# Nanobody replacements against a bacterial-like globin

The target is a bacterial-like globin from Methanomicrobia.

Target sequence: MAGTLYERLGGYSVIAAVVDGLMARIAEDKRLAKYFAGHGDNSKKRLRQMLVEMICQLTRGPCFYLGRDMSTVHKGLGINGSEWQVFITHLIGELDSFAVPDEEQKDLLKLLNSIKNDIVEAP

Starting nanobody, numbered sequentially: EVQLVESGGGVVQPGGSLRLSCVASRIIVSLTVMAWYRQTPGNQRDWLATINSGGSTSYADSVKGRFTVSRDNAKNTVYLQMNSLRPEDTALYYCRDKLKNYWGQGTLVTVSS

A model of the two together, with the target as the first chain:
């Protein structure tokens, strides 16, 4: 047993690289691109870093997510369950492209589903 | 500075095979995530195959069963074995260190009769 999910994923560098690829995928997807309309590069970099730190902390890495809680950050955006699934589909594709084994992918998705209700506001 | 040098491209007939090599300097291929991509004119680079530091591999659906990624740690080299080649496999093939975001210059594969 290799330890924390953070370590089994390959540590900070793998998590950061996966988030970078994920951000590129969702920025190009018409179903999700509306959440990035009008945002500059600095705003996207802040979101990228927040997501990296959040995943690092969720997986028991040596990180402290210092942003606002998930429900506050997402309040009023109207993200629905279908858009959540598009996001998860992109994440799975990115994890596959890093050859992350299925067990580690499943464990990560379980953790992300535990915060889904803080993000999704609409059916 | 990191260099990734692909080789082994060439002209081959449909149904044929080629093995591409990616020799790395100033990185250790077994300590990073190495991947192969290809690009046709006017299109984005398409991901094909990955080998991670633990030796786990993954493949795009379009190449599963035909392409195999492997590495030789003593030679600091990553390979792409391409079998049952088709005309649509014609492309410029790149290796990439996905953690450091380094790319090679590419090697051209042409599949034609």
């Amino acid at each position: 047993m290799a330890g924390t999910l953070y370590e089994r994923l390959g540590g900070y560098s793998v998590i950061a690289a996966v988030v970078d690829g994920l951000m590129a995928r969702i920025a190009e997807d018409k179903r999700l691109a509306k959440y990035f309309a009008g945002h500059g590069d600095n705003s996207k970099k802040r979101l990228r870093q927040m997501l990296v730190e959040m995943i690092c902390q969720l997986t028991r890495g040596p990180c402290f997510y210092l942003g606002r809680d998930m429900s506050t950050v997402h309040k009023g955006l109207g993200i629905n369950g279908s858009e959540w699934q598009v996001f998860i589909t992109h994440l799975i594709g990115e994890l596959d492209s890093f050859a992350v084994p299925d067990e580690e992918q499943k464990d990560l998705l379980k953790l992300l589903n535990s915060i889904k209700n803080d993000i999704v506001e609409a059916p | 500075e990191v260099q990734l040098v692909e080789s082994g491209g060439g002209v081959v007939q449909p149904g044929g095979s080629l093995r591409l090599s990616c020799v790395a300097s100033r990185i250790i291929v077994s300590l990073t995530v190495m991947a192969w991509y290809r690009q046709t004119p006017g299109n984005q680079r398409d991901w094909l195959a990955t080998i991670n530091s633990g030796g786990s591999t993954s493949y795009a659906d379009s190449v599963k069963g035909r392409f195999t990624v492997s590495r030789d740690n003593a030679k600091n080299t990553v390979y792409l074995q391409m079998n049952s080649l088709r005309p649509e496999d014609t492309a410029l093939y790149y290796c990439r260190d996905k953690l450091k975001n380094y790319w090679g210059q590419g090697t051209l594969v042409t599949v034609s009769s």

All structures and outcomes here are computed predictions, plausible but untested by experiment.

## Trial 1: L31R

The binder's L31, in CDR1, makes no steady target contact. Could L31R give the binder a tighter hold?

Prediction: Yes, a tighter hold. Arginine makes no steady contact either, so contacts do not explain the gain. L31R enters the parent sequence, the best design so far.

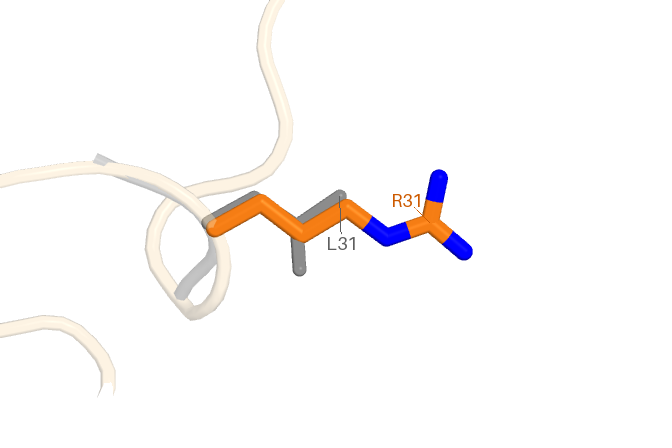
L31R, with no target residue near enough to draw; close-ups show old side chains gray, new ones orange and target residues blue. The close-ups each come from a single predicted structure, whose polar contacts are dashed; a bond that most other predictions lack is treated as absent in the text.

## Trial 2: K98A

The binder's K98, in CDR3, hydrogen-bonds to the backbone and side chain of target S97 and lies against target F98. Can K98A be regarded as beneficial?

Prediction: No, it is about neutral. Alanine keeps only the F98 contact, suggesting that the hydrogen bonds are dispensable. K98 stays.

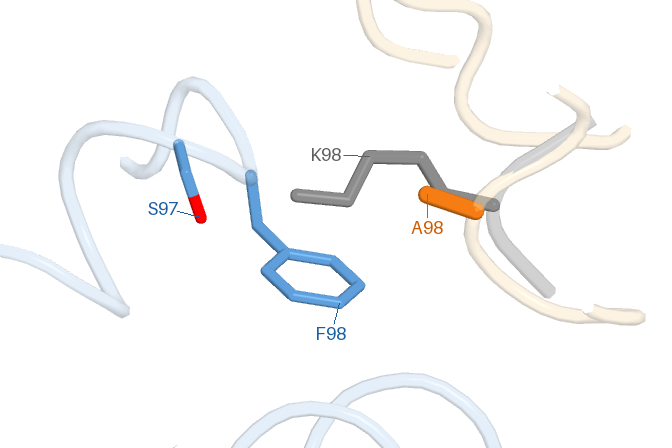
K98A with target S97 and F98.

## Trial 3: S58L/K98S

The binder's S58, in CDR2, hydrogen-bonds to the target's D96 backbone and touches its A99, while K98 meets target S97 and F98. Does S58L/K98S weaken or strengthen the grip?

Prediction: It weakens it greatly, and no reliable binding arrangement emerges. Leucine cannot make serine's hydrogen bond, but either replacement could be responsible. Neither is kept.

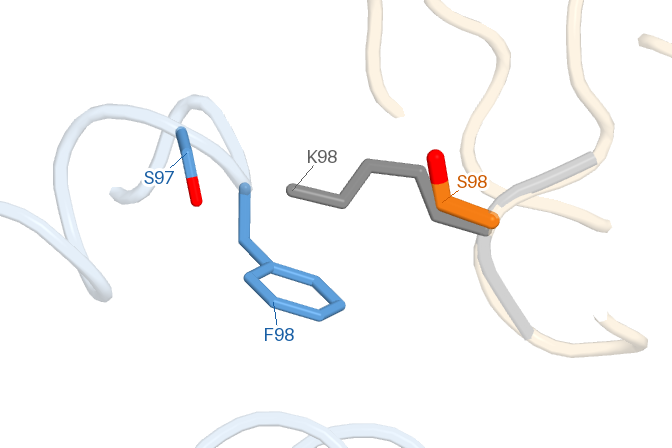
K98S overlaid on the parent pose, with target S97 and F98.

## Trial 4: T50V/N52V

In CDR2, T50 hydrogen-bonds to the target's S97 backbone and touches its S97, F98 and A99. The binder's N52 touches A99 and bonds to its backbone. Does T50V/N52V affect binding?

Prediction: It seems to, and binding weakens sharply. The binder shifts, bringing V50 to target I92 and V52 to target Q85 and T89. Losing both polar side chains may release it from its site. The parent sequence stands.

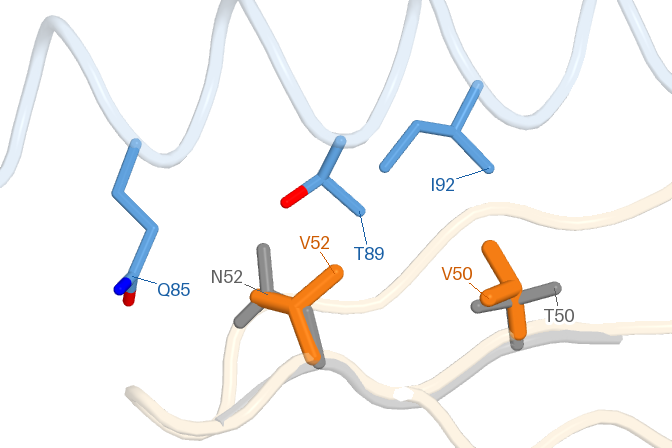
T50V/N52V with target Q85, T89 and I92, the old binder overlaid on the variant's pose.

## Trial 5: S56Y/L99I

The binder's S56, in CDR2, only grazes target A99 and P101. Its L99, in CDR3, rests on target V14 and F98. Does S56Y/L99I cost us any binding?

Prediction: No, it gains binding. Y56 settles against P101, and I99 adds target S13 to leucine's contacts. Aromatic rings often stack well on proline, though this trial cannot apportion the credit. Both join the parent sequence.

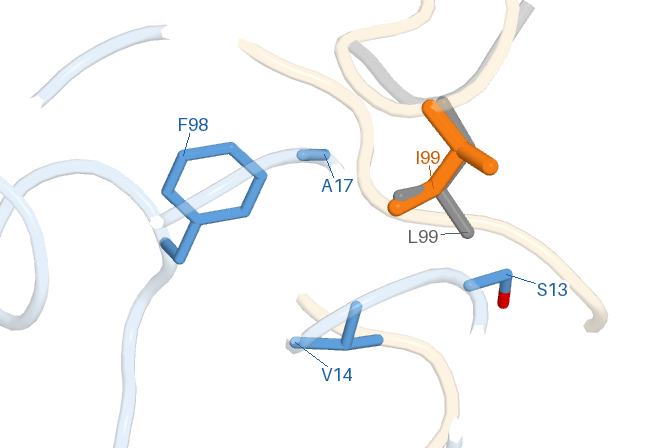
L99I with target S13, V14, A17 and F98.

## Trial 6: K98T

The binder's K98 still bonds to target S97 and touches F98. Does K98T damage the interface?

Prediction: Yes, binding likely suffers badly, with no dependable placement on the target. Since alanine is tolerated, threonine's branching near the backbone is a likelier cause than the lost hydrogen bonds. K98 remains.

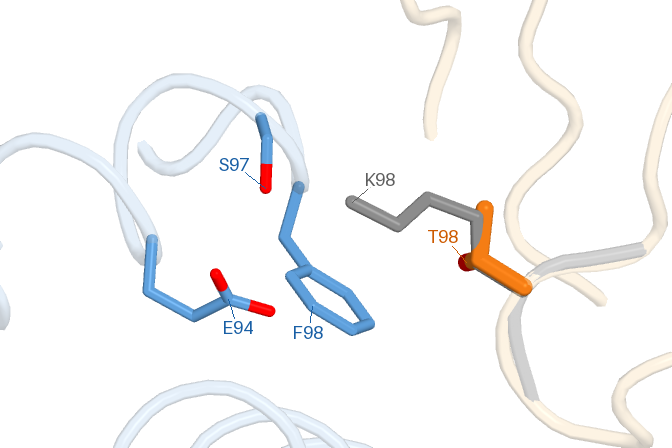
K98T overlaid on the parent pose, with target E94, S97 and F98.

## Trial 7: N52D

The binder's N52 hydrogen-bonds to the backbone of target A99. Could N52D tighten the hold?

Prediction: No, the hold is far looser, and the model cannot place the binder convincingly. Aspartate is similar in size but negatively charged and unable to donate a hydrogen bond, which may be what this backbone needs. N52 stays.

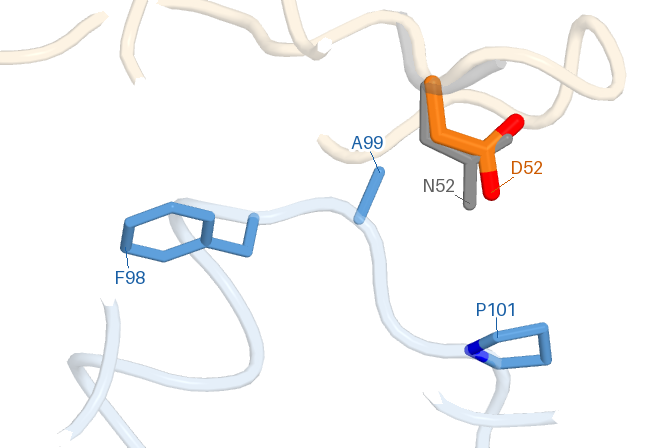
N52D overlaid on the parent pose, with target F98, A99 and P101.

## Trial 8: K98L

The binder's K98 runs alongside target F98 and bonds to S97. Is K98L beneficial for engaging the target?

Prediction: No, it is highly detrimental. The binder moves, and leucine finds no lasting contact. Its forked side chain may fit poorly where slender lysine and small alanine are accepted. K98L is dropped.

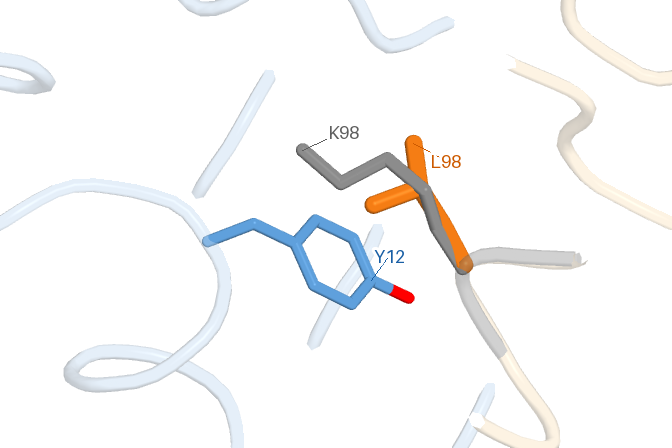
K98L with target Y12, the old binder overlaid on the variant's pose.

## Trial 9: G54A

The binder's G54, in CDR2, has no consistent target contact. Does G54A weaken or strengthen the grip?

Prediction: It strengthens it. Alanine gains no steady contact, so any explanation is indirect; it may stiffen the loop carrying N52 and Y56. G54A joins the parent sequence.

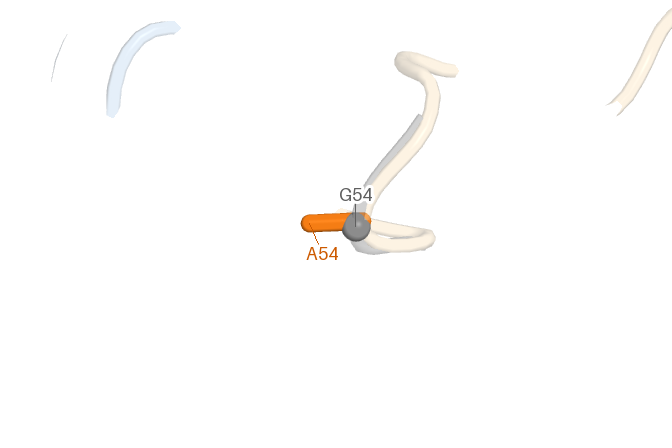
G54A, with no target residue near enough to draw.

## Trial 10: N52Y/Y56W

The binder's N52 bonds to the target's A99 backbone, and its Y56 lies against target P101. Does N52Y/Y56W affect binding?

Prediction: Apparently so: binding weakens greatly, and no credible pose is found. Two enlarged side chains may crowd this target loop, but their effects cannot be separated. Neither is retained.

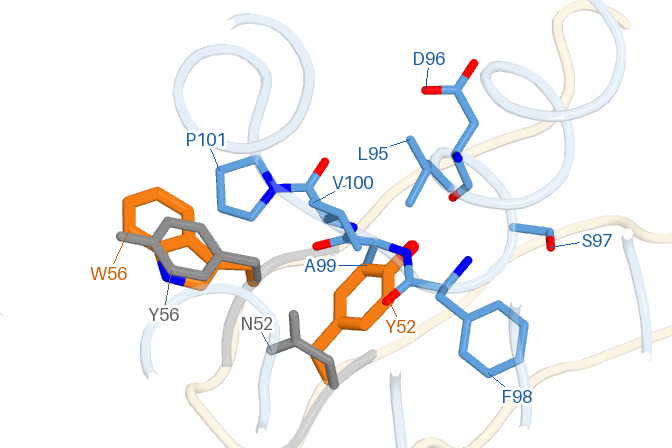
N52Y/Y56W overlaid on the parent pose, with target residues L95 through P101.

## Trial 11: T50G

The binder's T50 bonds to the target's S97 backbone and nestles against S97, F98 and A99. Does T50G cost us anything?

Prediction: Yes, some binding is lost. Glycine merely brushes A99, and giving up both the hydrogen bond and the packing probably explains the decline. T50 stays.

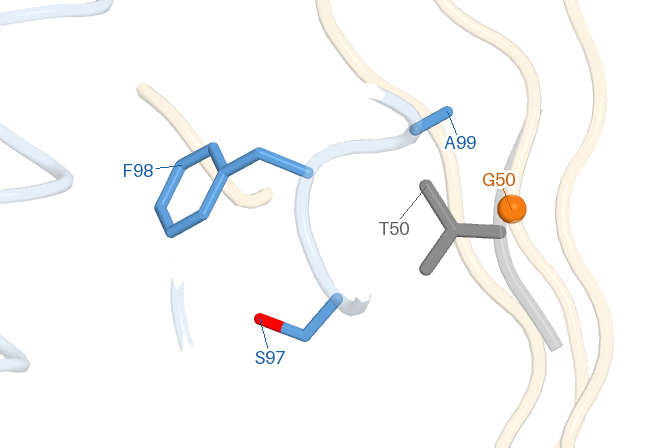
T50G with target S97, F98 and A99.

## Trial 12: I99L

The binder's I99 touches target S13 and V14 in the current parent sequence. Does restoring leucine with I99L damage the interface?

Prediction: No, binding likely holds. Leucine touches both residues and also target F98. The two isomers appear interchangeable, which suggests that S56Y supplied the gain in trial 5. I99 remains.

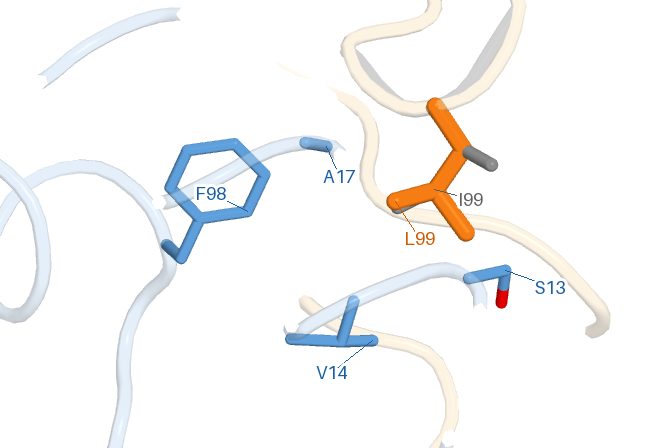
I99L with target S13, V14, A17 and F98.

## Trial 13: K98V/I99H

In CDR3, K98 engages target S97 and F98, and I99 engages target S13 and V14. Could K98V/I99H give a tighter hold?

Prediction: No, a much looser one, with no trustworthy pose. Valine branches like threonine, and histidine brings a polar ring to a largely nonpolar patch, so either could be the cause. The parent sequence is unchanged.

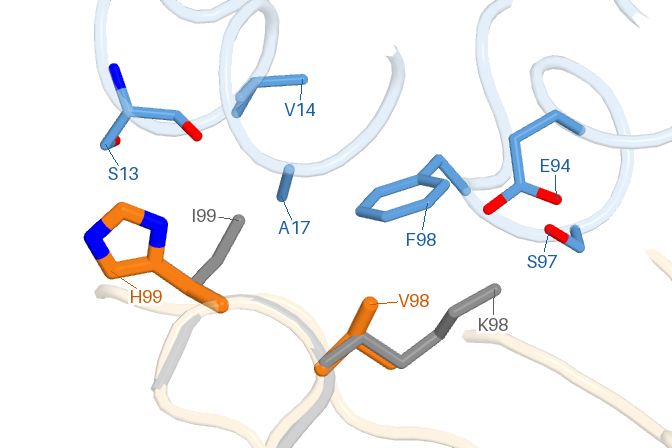
K98V/I99H overlaid on the parent pose, with target S13, V14, S97 and F98.

## Trial 14: T50N

The binder's T50 sits against target residues S97 to A99, bonding to the S97 backbone. Can T50N be considered beneficial?

Prediction: No, it is very detrimental, leaving the binder's position uncertain. Asparagine can form hydrogen bonds, so threonine's compact shape probably matters as well as its polarity. T50 is retained.

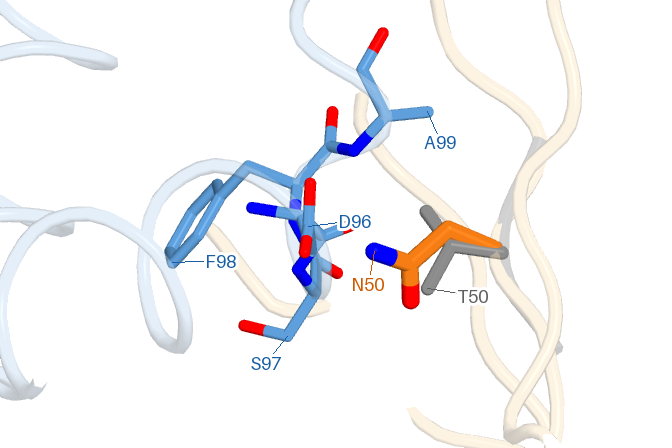
T50N overlaid on the parent pose, with target D96, S97, F98 and A99.

## Trial 15: K98P

The binder's K98 contacts target F98 and bonds twice to S97. Does K98P weaken or strengthen the grip?

Prediction: It weakens it. Proline keeps the F98 contact but loses the hydrogen bonds, and the neighboring I99 loses touch with target V14. Because alanine also lacks those bonds, a distorted CDR3 backbone is the likelier reason. K98 stays.

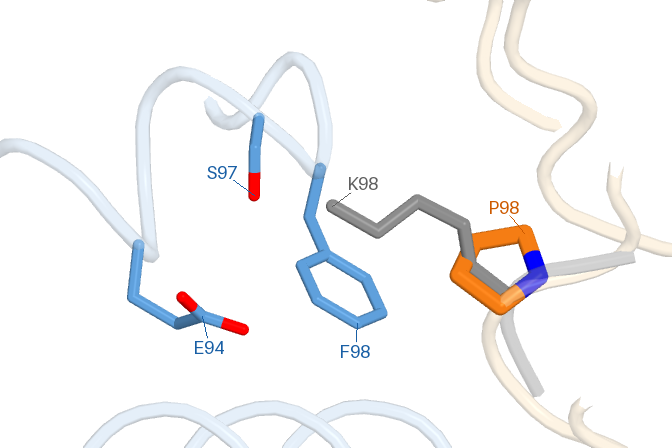
K98P with target E94, S97 and F98.

## Trial 16: N52R/I99L

The binder's N52 bonds to the target's A99 backbone, while its I99 touches target S13 and V14. Does N52R/I99L affect binding?

Prediction: It seems to, and binding falls steeply. R52 bonds to the backbones of target L9, F98 and A99, while the binder's L99 touches only V14. I99L alone is neutral, so arginine is probably responsible, perhaps through its bulk, despite the extra hydrogen bonds. Neither replacement is kept.

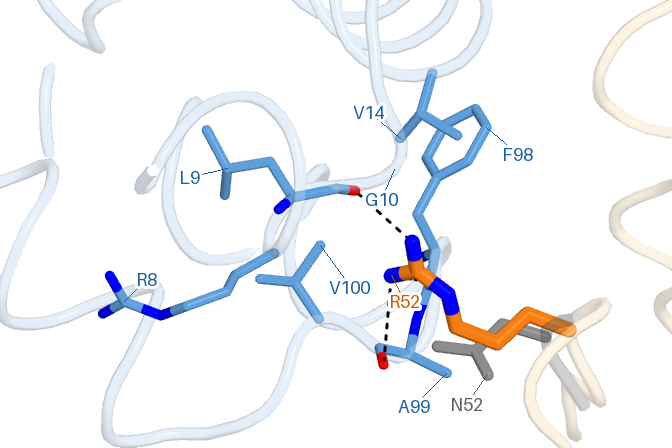
N52R with target L9, F98 and A99.

## What this target wants from a binder

The best design comes from trial 9 and carries L31R/G54A/S56Y/L99I. It is predicted to bind far better than the starting nanobody, with a confidently modelled interface.

Final sequence: EVQLVESGGGVVQPGGSLRLSCVASRIIVSRTVMAWYRQTPGNQRDWLATINSAGYTSYADSVKGRFTVSRDNAKNTVYLQMNSLRPEDTALYYCRDKIKNYWGQGTLVTVSS

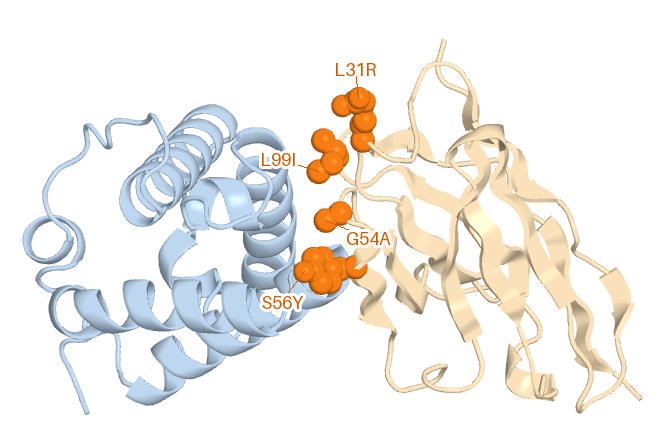
The final complex, with the target pale blue, the binder pale orange and side chains that differ from the start as orange spheres.

The predictions favor a binder that reads the target's backbone where a helix runs into a loop. The binder's small polar residues S58, T50 and N52 hydrogen-bond to target D96, S97 and A99, respectively. T50 and N52 tolerate none of the alternatives tried, while S58 is never tested alone.

Around these bonds, the predictions favor nonpolar packing: the binder's Y56 on target P101, and isoleucine or leucine at binder position 99 against target V14. The binder's V33 and W47, never varied, cover target F98 and D96 with S97, respectively. Binder position 98 accepts lysine or alanine, and R31 and A54 appear to help without steady contact.

The predictions argue against branched side chains or proline at binder position 98, charge or bulk at 52, and either removing or enlarging the side chain at 50.